# Nanobody designs against a bacterial DUF5678 domain-containing protein

Target, a DUF5678 domain-containing protein: MLKRGTPEFERYWEDQEWALDHYTELMAQYLDQWVAVVNKQVVAAGEGIKEARRVAKEKTGEEHIPVIFLEGSFRVY

Starting nanobody (both chains numbered sequentially): QVQLQESGGGLVQAGGSLRLSCAASGRPLSAYAMGWFRQAPGKEREFVAAIIVRDGSTKYVDSVKGRFTISRDNSKNTVYLEMNSLKPEDTAVYYCGAGVPYDDVLPDENFYFYWGQGTQVTVSS

All structures and binding outcomes below are computed predictions, and none has been measured.

## Design 1: p.Tyr32Phe, p.Gly99Met, p.Val100Thr

The starting binder's Tyr32 (CDR1) rests against target Leu20. In CDR3, Gly99 grazes target Gln16, while Val100 contacts it and hydrogen-bonds through its backbone to target Tyr12 and Gln16. In this binder, the three edits boost predicted binding, and the design becomes the template, the best so far and the base for further edits.

Phe32 and Met99 keep their predecessors' contacts. Thr100 loses the Tyr12 bond but adds a side-chain bond to Gln16 and touches target Ile68. Its hydroxyl may help, although the pose also shifts, costing binder Arg27 its salt bridges to target Glu17 and Asp21.

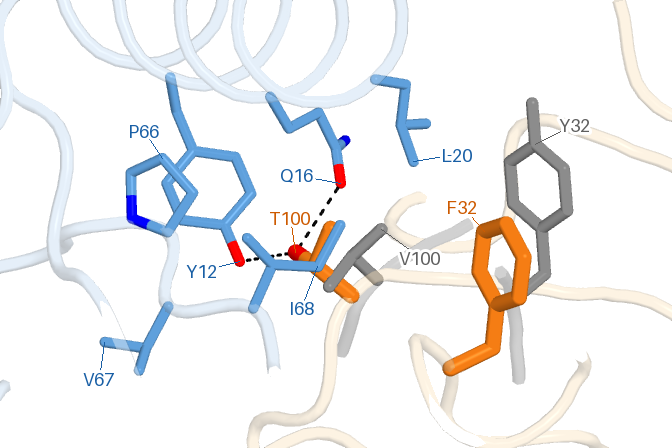
Edits p.Val100Thr and p.Tyr32Phe near target Gln16, Leu20 and Ile68, with old side chains gray, new ones orange and target residues blue. In every panel, a dashed line is a polar contact in that particular model; some don't hold up in repeat predictions, and the text doesn't count them.

## Design 2: p.Ser30Glu, p.Asp103Ala, p.Asn110Tyr

Binder Ser30 (CDR1) hydrogen-bonds to target Glu71; in CDR3, Asp103 pairs with target Lys50 and Asn110 touches target Arg4. With these edits applied, binding is expected to go down.

Tyr110 adds contact with target Phe9, but the Glu71 bond and Lys50 salt bridge disappear. Glu30 may also be repelled by the like-charged Glu71.

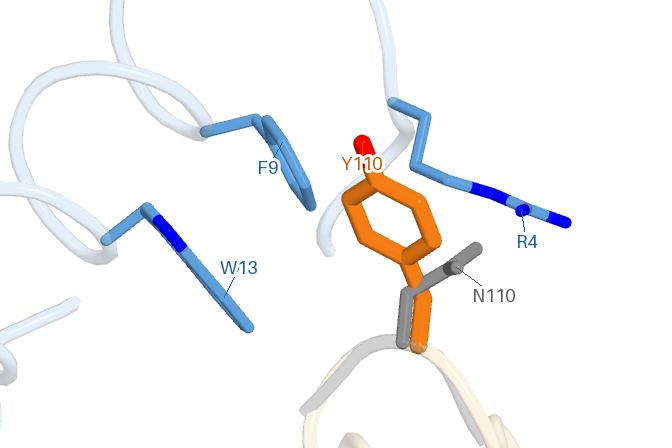
Edit p.Asn110Tyr near target Arg4 and Phe9, with the old binder superimposed on the new pose.

## Design 3: p.Pro101Phe, p.Asp108Ala, p.Phe111Leu

In CDR3, binder Pro101 lies against target Trp34 and Ile49, its backbone bonded to target Arg53. Asp108 brushes target Met1, and Phe111 contacts target Leu2 and Tyr12. The edited nanobody is probably a much worse binder.

No reliable pose emerges, so new contacts are unknown. Losing the rigid proline or the aromatic ring could be responsible.

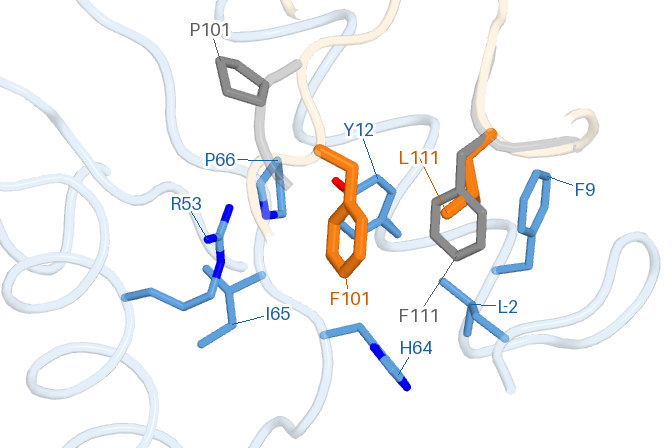
Edits p.Pro101Phe and p.Phe111Leu near target Leu2, Tyr12 and Arg53, with the variant superimposed on the template's pose.

## Design 4: p.Phe32Leu, p.Pro101Ile, p.Val105Ile

Binder Phe32 touches target Leu20, Pro101 meets target Trp34 and Ile49, and Val105 (CDR3) skims target Met1. Predicted affinity for this variant falls sharply.

The binder's placement is again uncertain. Proline replacement, shared with design 3, is a plausible cause.

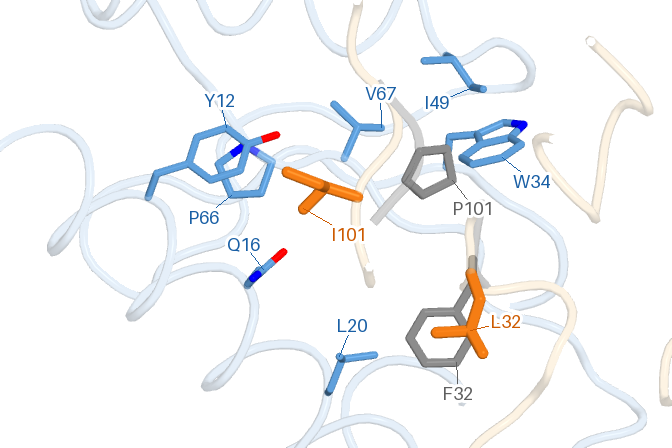
Edits p.Pro101Ile and p.Phe32Leu near target Leu20, Trp34 and Ile49.

## Design 5: p.Gly26Asp, p.Arg54Met, p.Thr100Val

Binder Gly26 (CDR1) has no stable partner. Arg54 (CDR2) lies along target Trp34 and Phe69 and forms a salt bridge with target Glu71, while Thr100 bonds to target Gln16. The predicted consequence for complex formation is a large loss.

Asp26 stays unengaged. Met54 and Val100 make nonpolar contacts but lose the salt bridge and Gln16 bonds, suggesting that these polar links matter.

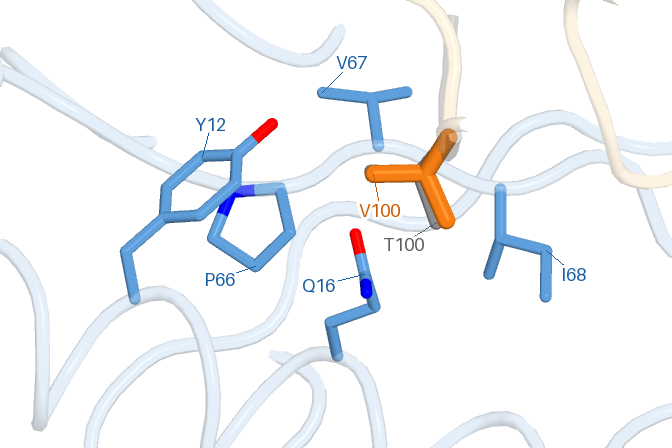
Edit p.Thr100Val near target Tyr12, Gln16 and Pro66.

## Design 6: p.Arg54Lys, p.Tyr102Phe, p.Asp108Gly

Binder Arg54 pairs with target Glu71, and Asp108 lightly touches target Met1. Tyr102 (CDR3) contacts target Tyr12 and Arg53 and hydrogen-bonds to target His64. In this variant, the modelled interaction is greatly weakened.

Lys54 keeps the salt bridge, Gly108 makes no lasting contact, and Phe102 loses His64. The missing hydroxyl may contribute, as may lysine's smaller hydrogen-bonding group.

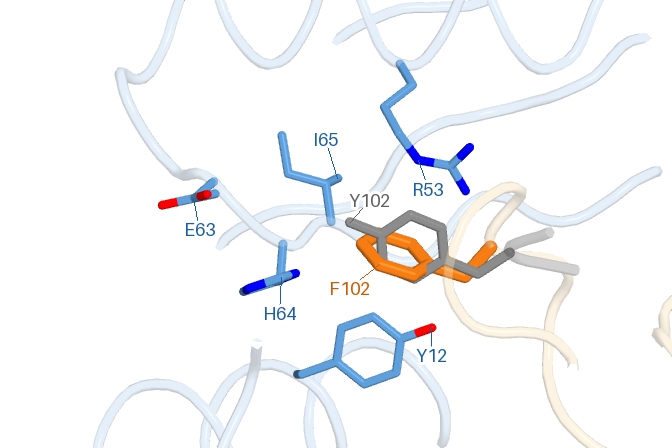
Edit p.Tyr102Phe near target Tyr12, Arg53 and His64.

## Design 7: p.Pro28Asn, p.Phe111His, p.Phe113Trp

Binder Pro28 (CDR1) sits against target Tyr23, Glu71 and Phe74. In CDR3, Phe111 meets target Leu2 and Tyr12, and Phe113 meets target Trp13, Gln16 and Leu20. These edits strongly reduce predicted binding.

No dependable complex is obtained. Added polarity at 28 and 111, or bulk at 113, could disrupt packing.

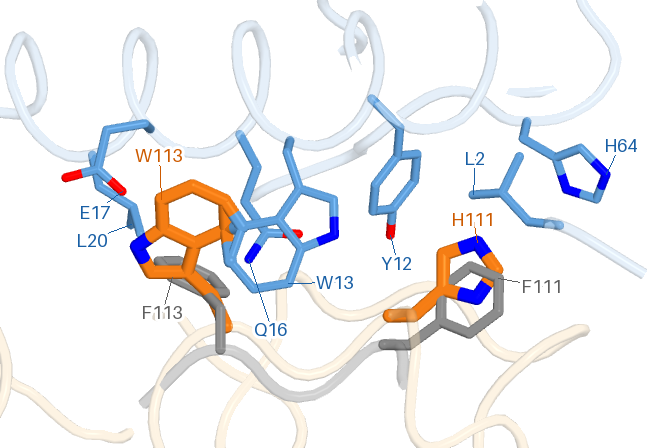
Edits p.Phe111His and p.Phe113Trp near target Leu2, Tyr12 and Trp13.

## Design 8: p.Thr100Pro, p.Asn110Asp, p.Tyr112Arg

Binder Thr100 bonds to target Gln16, Asn110 touches target Arg4, and Tyr112 (CDR3) grazes target Trp13. If the edits are applied, predicted binding drops steeply.

The pose is unresolved. Proline has neither a hydroxyl nor a backbone NH, so it may be unable to hold Gln16.

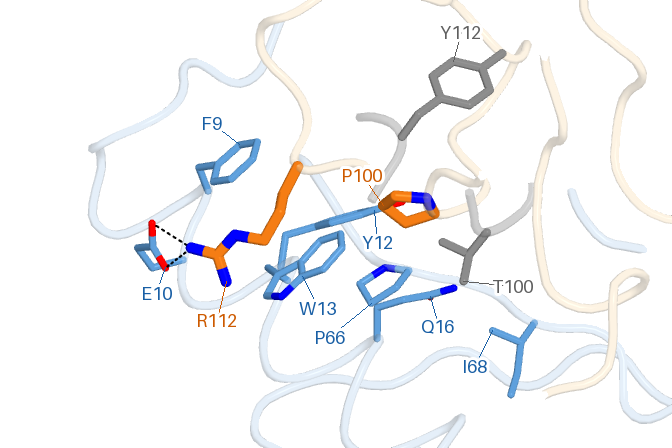
Edits p.Thr100Pro and p.Tyr112Arg near target Trp13 and Gln16.

## Design 9: p.Ala31Ile, p.Pro101Ala, p.Asn110Asp

Binder Ala31 (CDR1) contacts target Tyr23 and Ile68, Pro101 target Trp34 and Ile49, and Asn110 target Arg4. The result is probably a far poorer binder.

Ile31 keeps its partners, but the pose shifts: Asp110 leaves Arg4, and Ala101 moves to target Tyr12 and Pro66. This suggests that proline holds CDR3 in position.

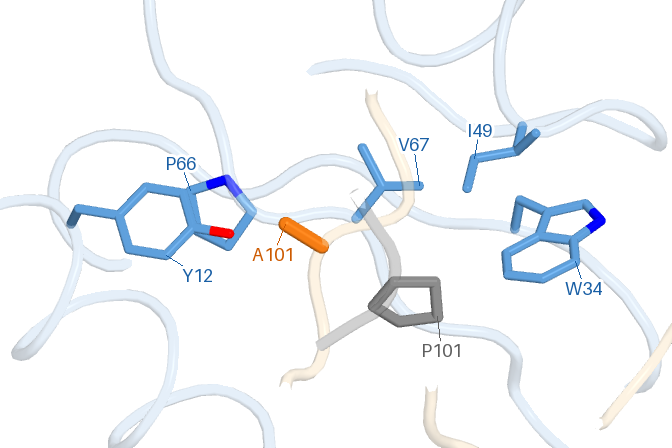
Edit p.Pro101Ala near target Tyr12, Trp34 and Pro66.

## Design 10: p.Ser30Asn, p.Pro101Val, p.Tyr112Trp

Binder Ser30 bonds to target Glu71, Pro101 adjoins target Trp34 and Ile49, and Tyr112 skims target Trp13. Predicted affinity goes down markedly.

No trustworthy pose results. Large, branched and small replacements for Pro101 have all accompanied steep losses, pointing to a need for its backbone constraint.

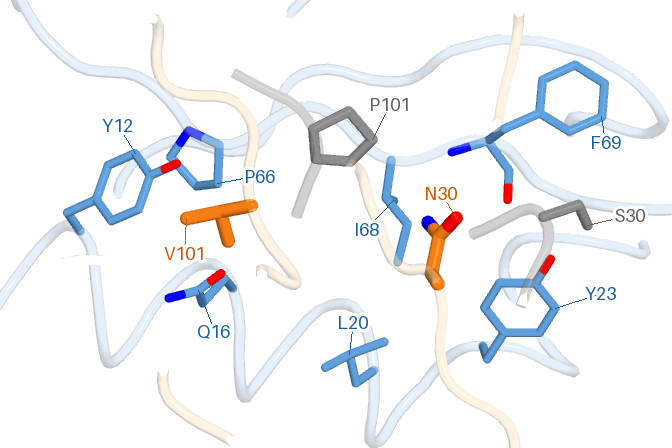
Edits p.Pro101Val and p.Ser30Asn near target Tyr12, Tyr23 and Phe69, with the variant superimposed on the template's pose.

## Design 11: p.Gly26Asn, p.Ser30Phe, p.Phe113Tyr

Binder Gly26 is unengaged, Ser30 bonds to target Glu71, and Phe113 contacts target Trp13, Gln16 and Leu20. The computed effect on complex formation is a large loss.

Asn26 finds no partner, and Phe30 touches Glu71 without bonding. Tyr113 hydrogen-bonds to target Trp13 and Glu17 but leaves Gln16 and Leu20; the new bonds apparently cannot offset the losses.

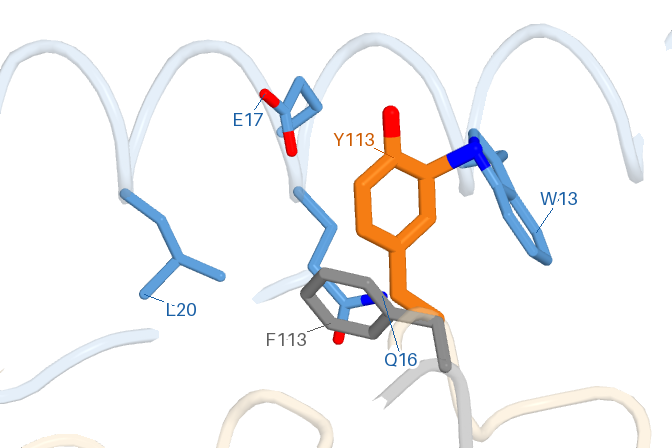
Edit p.Phe113Tyr near target Trp13, Gln16, Glu17 and Leu20.

## Design 12: p.Arg27Val, p.Thr100Val, p.Asn110Asp

Binder Arg27 (CDR1) touches target Tyr23 and bonds to the backbone of target Leu20. Thr100 bonds to target Gln16, and Asn110 contacts target Arg4. In this variant, the predicted interaction is weakened.

Asp110 gains a salt bridge to Arg4, but Val27 loses the Leu20 bond and Val100 retains only its backbone bond to Gln16. The lost bonds probably outweigh the new charge pair.

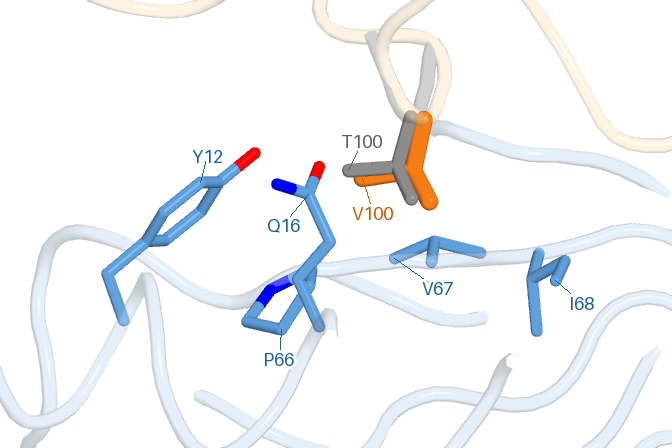
Edit p.Thr100Val near target Gln16, Pro66, Val67 and Ile68.

## Design 13: p.Pro28Arg, p.Ala31Asn, p.Thr100Ser

Binder Pro28 contacts target Tyr23, Glu71 and Phe74; Ala31, target Tyr23 and Ile68; and Thr100, target Gln16 and Ile68. These edits reduce predicted binding.

Arg28 pairs with Glu71 while binder Arg54 loses that bridge, and Asn31 makes only glancing contacts. Ser100 bonds instead to the backbone of target Val67, hinting that threonine's methyl group helps orient the hydroxyl toward Gln16.

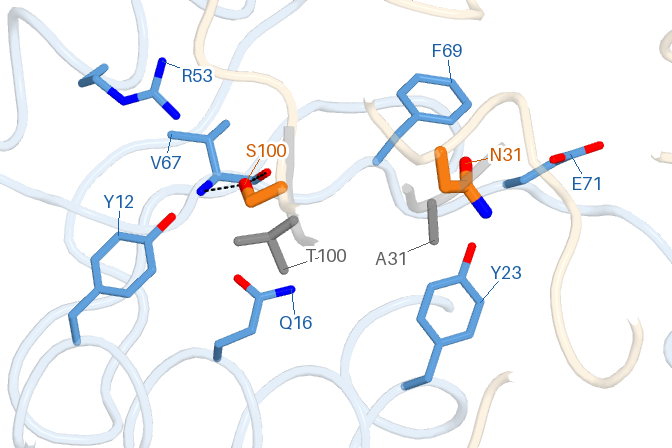
Edits p.Thr100Ser and p.Ala31Asn near target Gln16, Tyr23 and Val67.

## Design 14: p.Arg54Asn, p.Tyr112Trp, p.Phe113Ala

Binder Arg54 pairs with target Glu71, Tyr112 brushes target Trp13, and Phe113 covers target Trp13, Gln16 and Leu20. With these edits, binding is expected to fall substantially.

Trp112 gains a backbone bond to target Arg4. However, Asn54 loses the salt bridge and Ala113 reaches only Trp13, probably being too small for this surface.

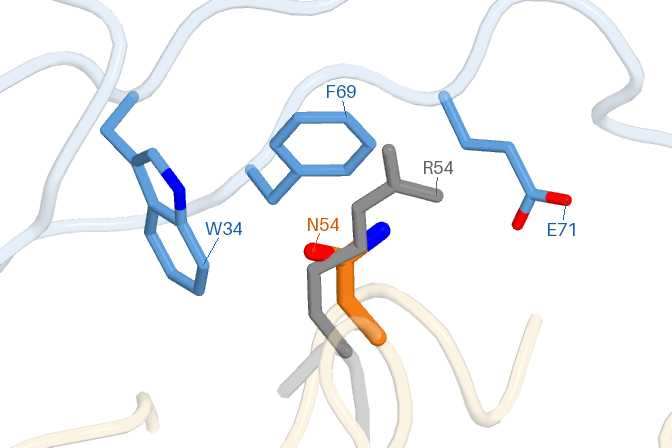
Edit p.Arg54Asn near target Trp34, Phe69 and Glu71.

## Design 15: p.Phe32Leu, p.Tyr102Asn, p.Phe113Leu

Binder Phe32 contacts target Leu20; Tyr102, target Tyr12, Arg53 and His64; and Phe113, target Trp13, Gln16 and Leu20. This variant is probably a much better binder, and it becomes the template.

Leu32 keeps Leu20, and Asn102 trades the His64 bond for one to Tyr12. Leu113 fits against target Trp13, Gln16 and Glu17, and binder Phe111 gains a backbone bond to Gln16. Smaller side chains may let CDR3 seat more closely, though no single edit can be credited.

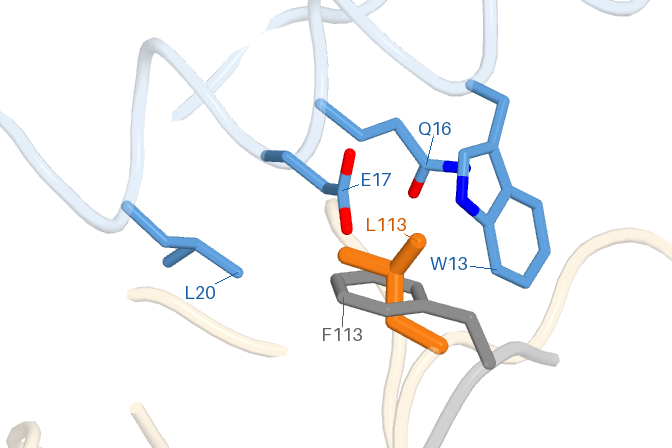
Edit p.Phe113Leu near target Trp13, Gln16 and Glu17.

## Design 16: p.Ser30Pro, p.Ala31Thr, p.Leu32Phe

Binder Ser30 bonds to target Glu71, Ala31 touches target Tyr23 and Ile68, and Leu32 meets target Leu20. Predicted affinity goes down relative to the new template.

Phe32 keeps Leu20, but Pro30 loses the hydrogen bond and Thr31 loses Ile68. Binder Arg27 and Pro28 also leave Tyr23, suggesting that the bulkier residues displace CDR1.

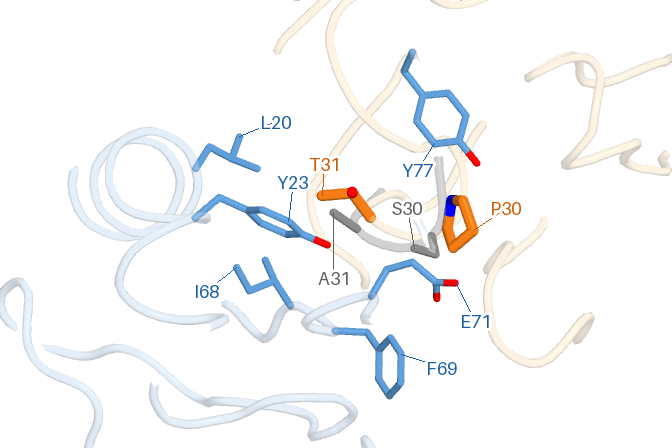
Edits p.Ala31Thr and p.Ser30Pro near target Tyr23, Ile68 and Glu71.

## Design 17: p.Ser30Gly, p.Asp108Leu, p.Asn110Asp

Binder Ser30 bonds to target Glu71, and Asp108 grazes target Met1 and Leu2. Asn110 bonds to target Arg4 and touches target Phe9. The edits make essentially no difference to predicted complex formation, and the template stands.

Gly30 loses its bond, Leu108 has no stable partner, and Asp110 forms a salt bridge with Arg4. These changes may cancel, or each may be minor.

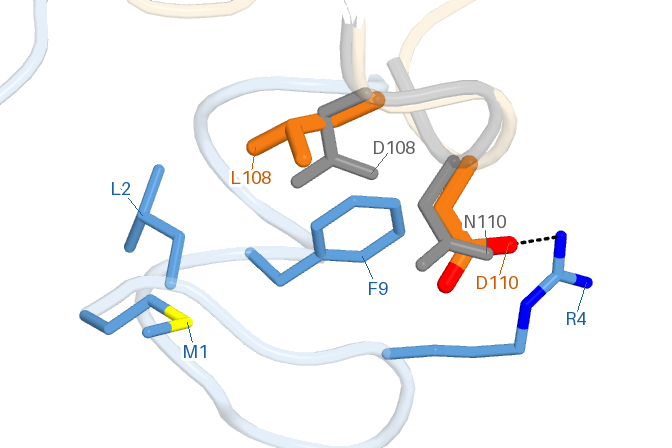
Edits p.Asn110Asp and p.Asp108Leu near target Met1, Arg4 and Phe9.

## What the predictions favor

Design 15 is the best overall, with a confidently modelled interface and far better predicted binding than the start. It carries p.Tyr32Leu, p.Gly99Met, p.Val100Thr, p.Tyr102Asn and p.Phe113Leu.

Final sequence: QVQLQESGGGLVQAGGSLRLSCAASGRPLSALAMGWFRQAPGKEREFVAAIIVRDGSTKYVDSVKGRFTISRDNSKNTVYLEMNSLKPEDTAVYYCGAMTPNDDVLPDENFYLYWGQGTQVTVSS

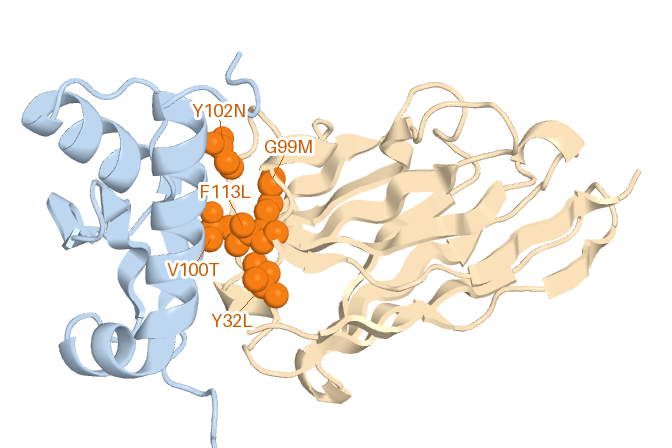
The final complex, with the target pale blue, the binder pale orange and side chains that differ from the start as orange spheres.

Because edits came in groups, individual preferences are inferences. In the binder's CDR3, the predictions favor Thr100 bonding to target Gln16, a rigid Pro101 against target Trp34, and a compact, polar Asn102 bonding to target Tyr12. They also favor aromatic Phe111 against target Leu2, Phe9 and Tyr12, and a medium-sized nonpolar Leu113 beside target Trp13. Binder position 110 appears to accept asparagine or aspartate opposite target Arg4.

In the other binder loops, they favor Arg27 and Pro28 at target Tyr23, small residues at 30 and 31, leucine at 32 against target Leu20, and Arg54 spanning target Trp34, Phe69 and Glu71.

They argue against replacing binder Pro101, Thr100, Phe111 or Arg54, enlarging 30 or 31, and placing alanine, tyrosine or tryptophan at 113. A new hydrogen bond or salt bridge is a poor guide to predicted affinity when established contacts are lost alongside it.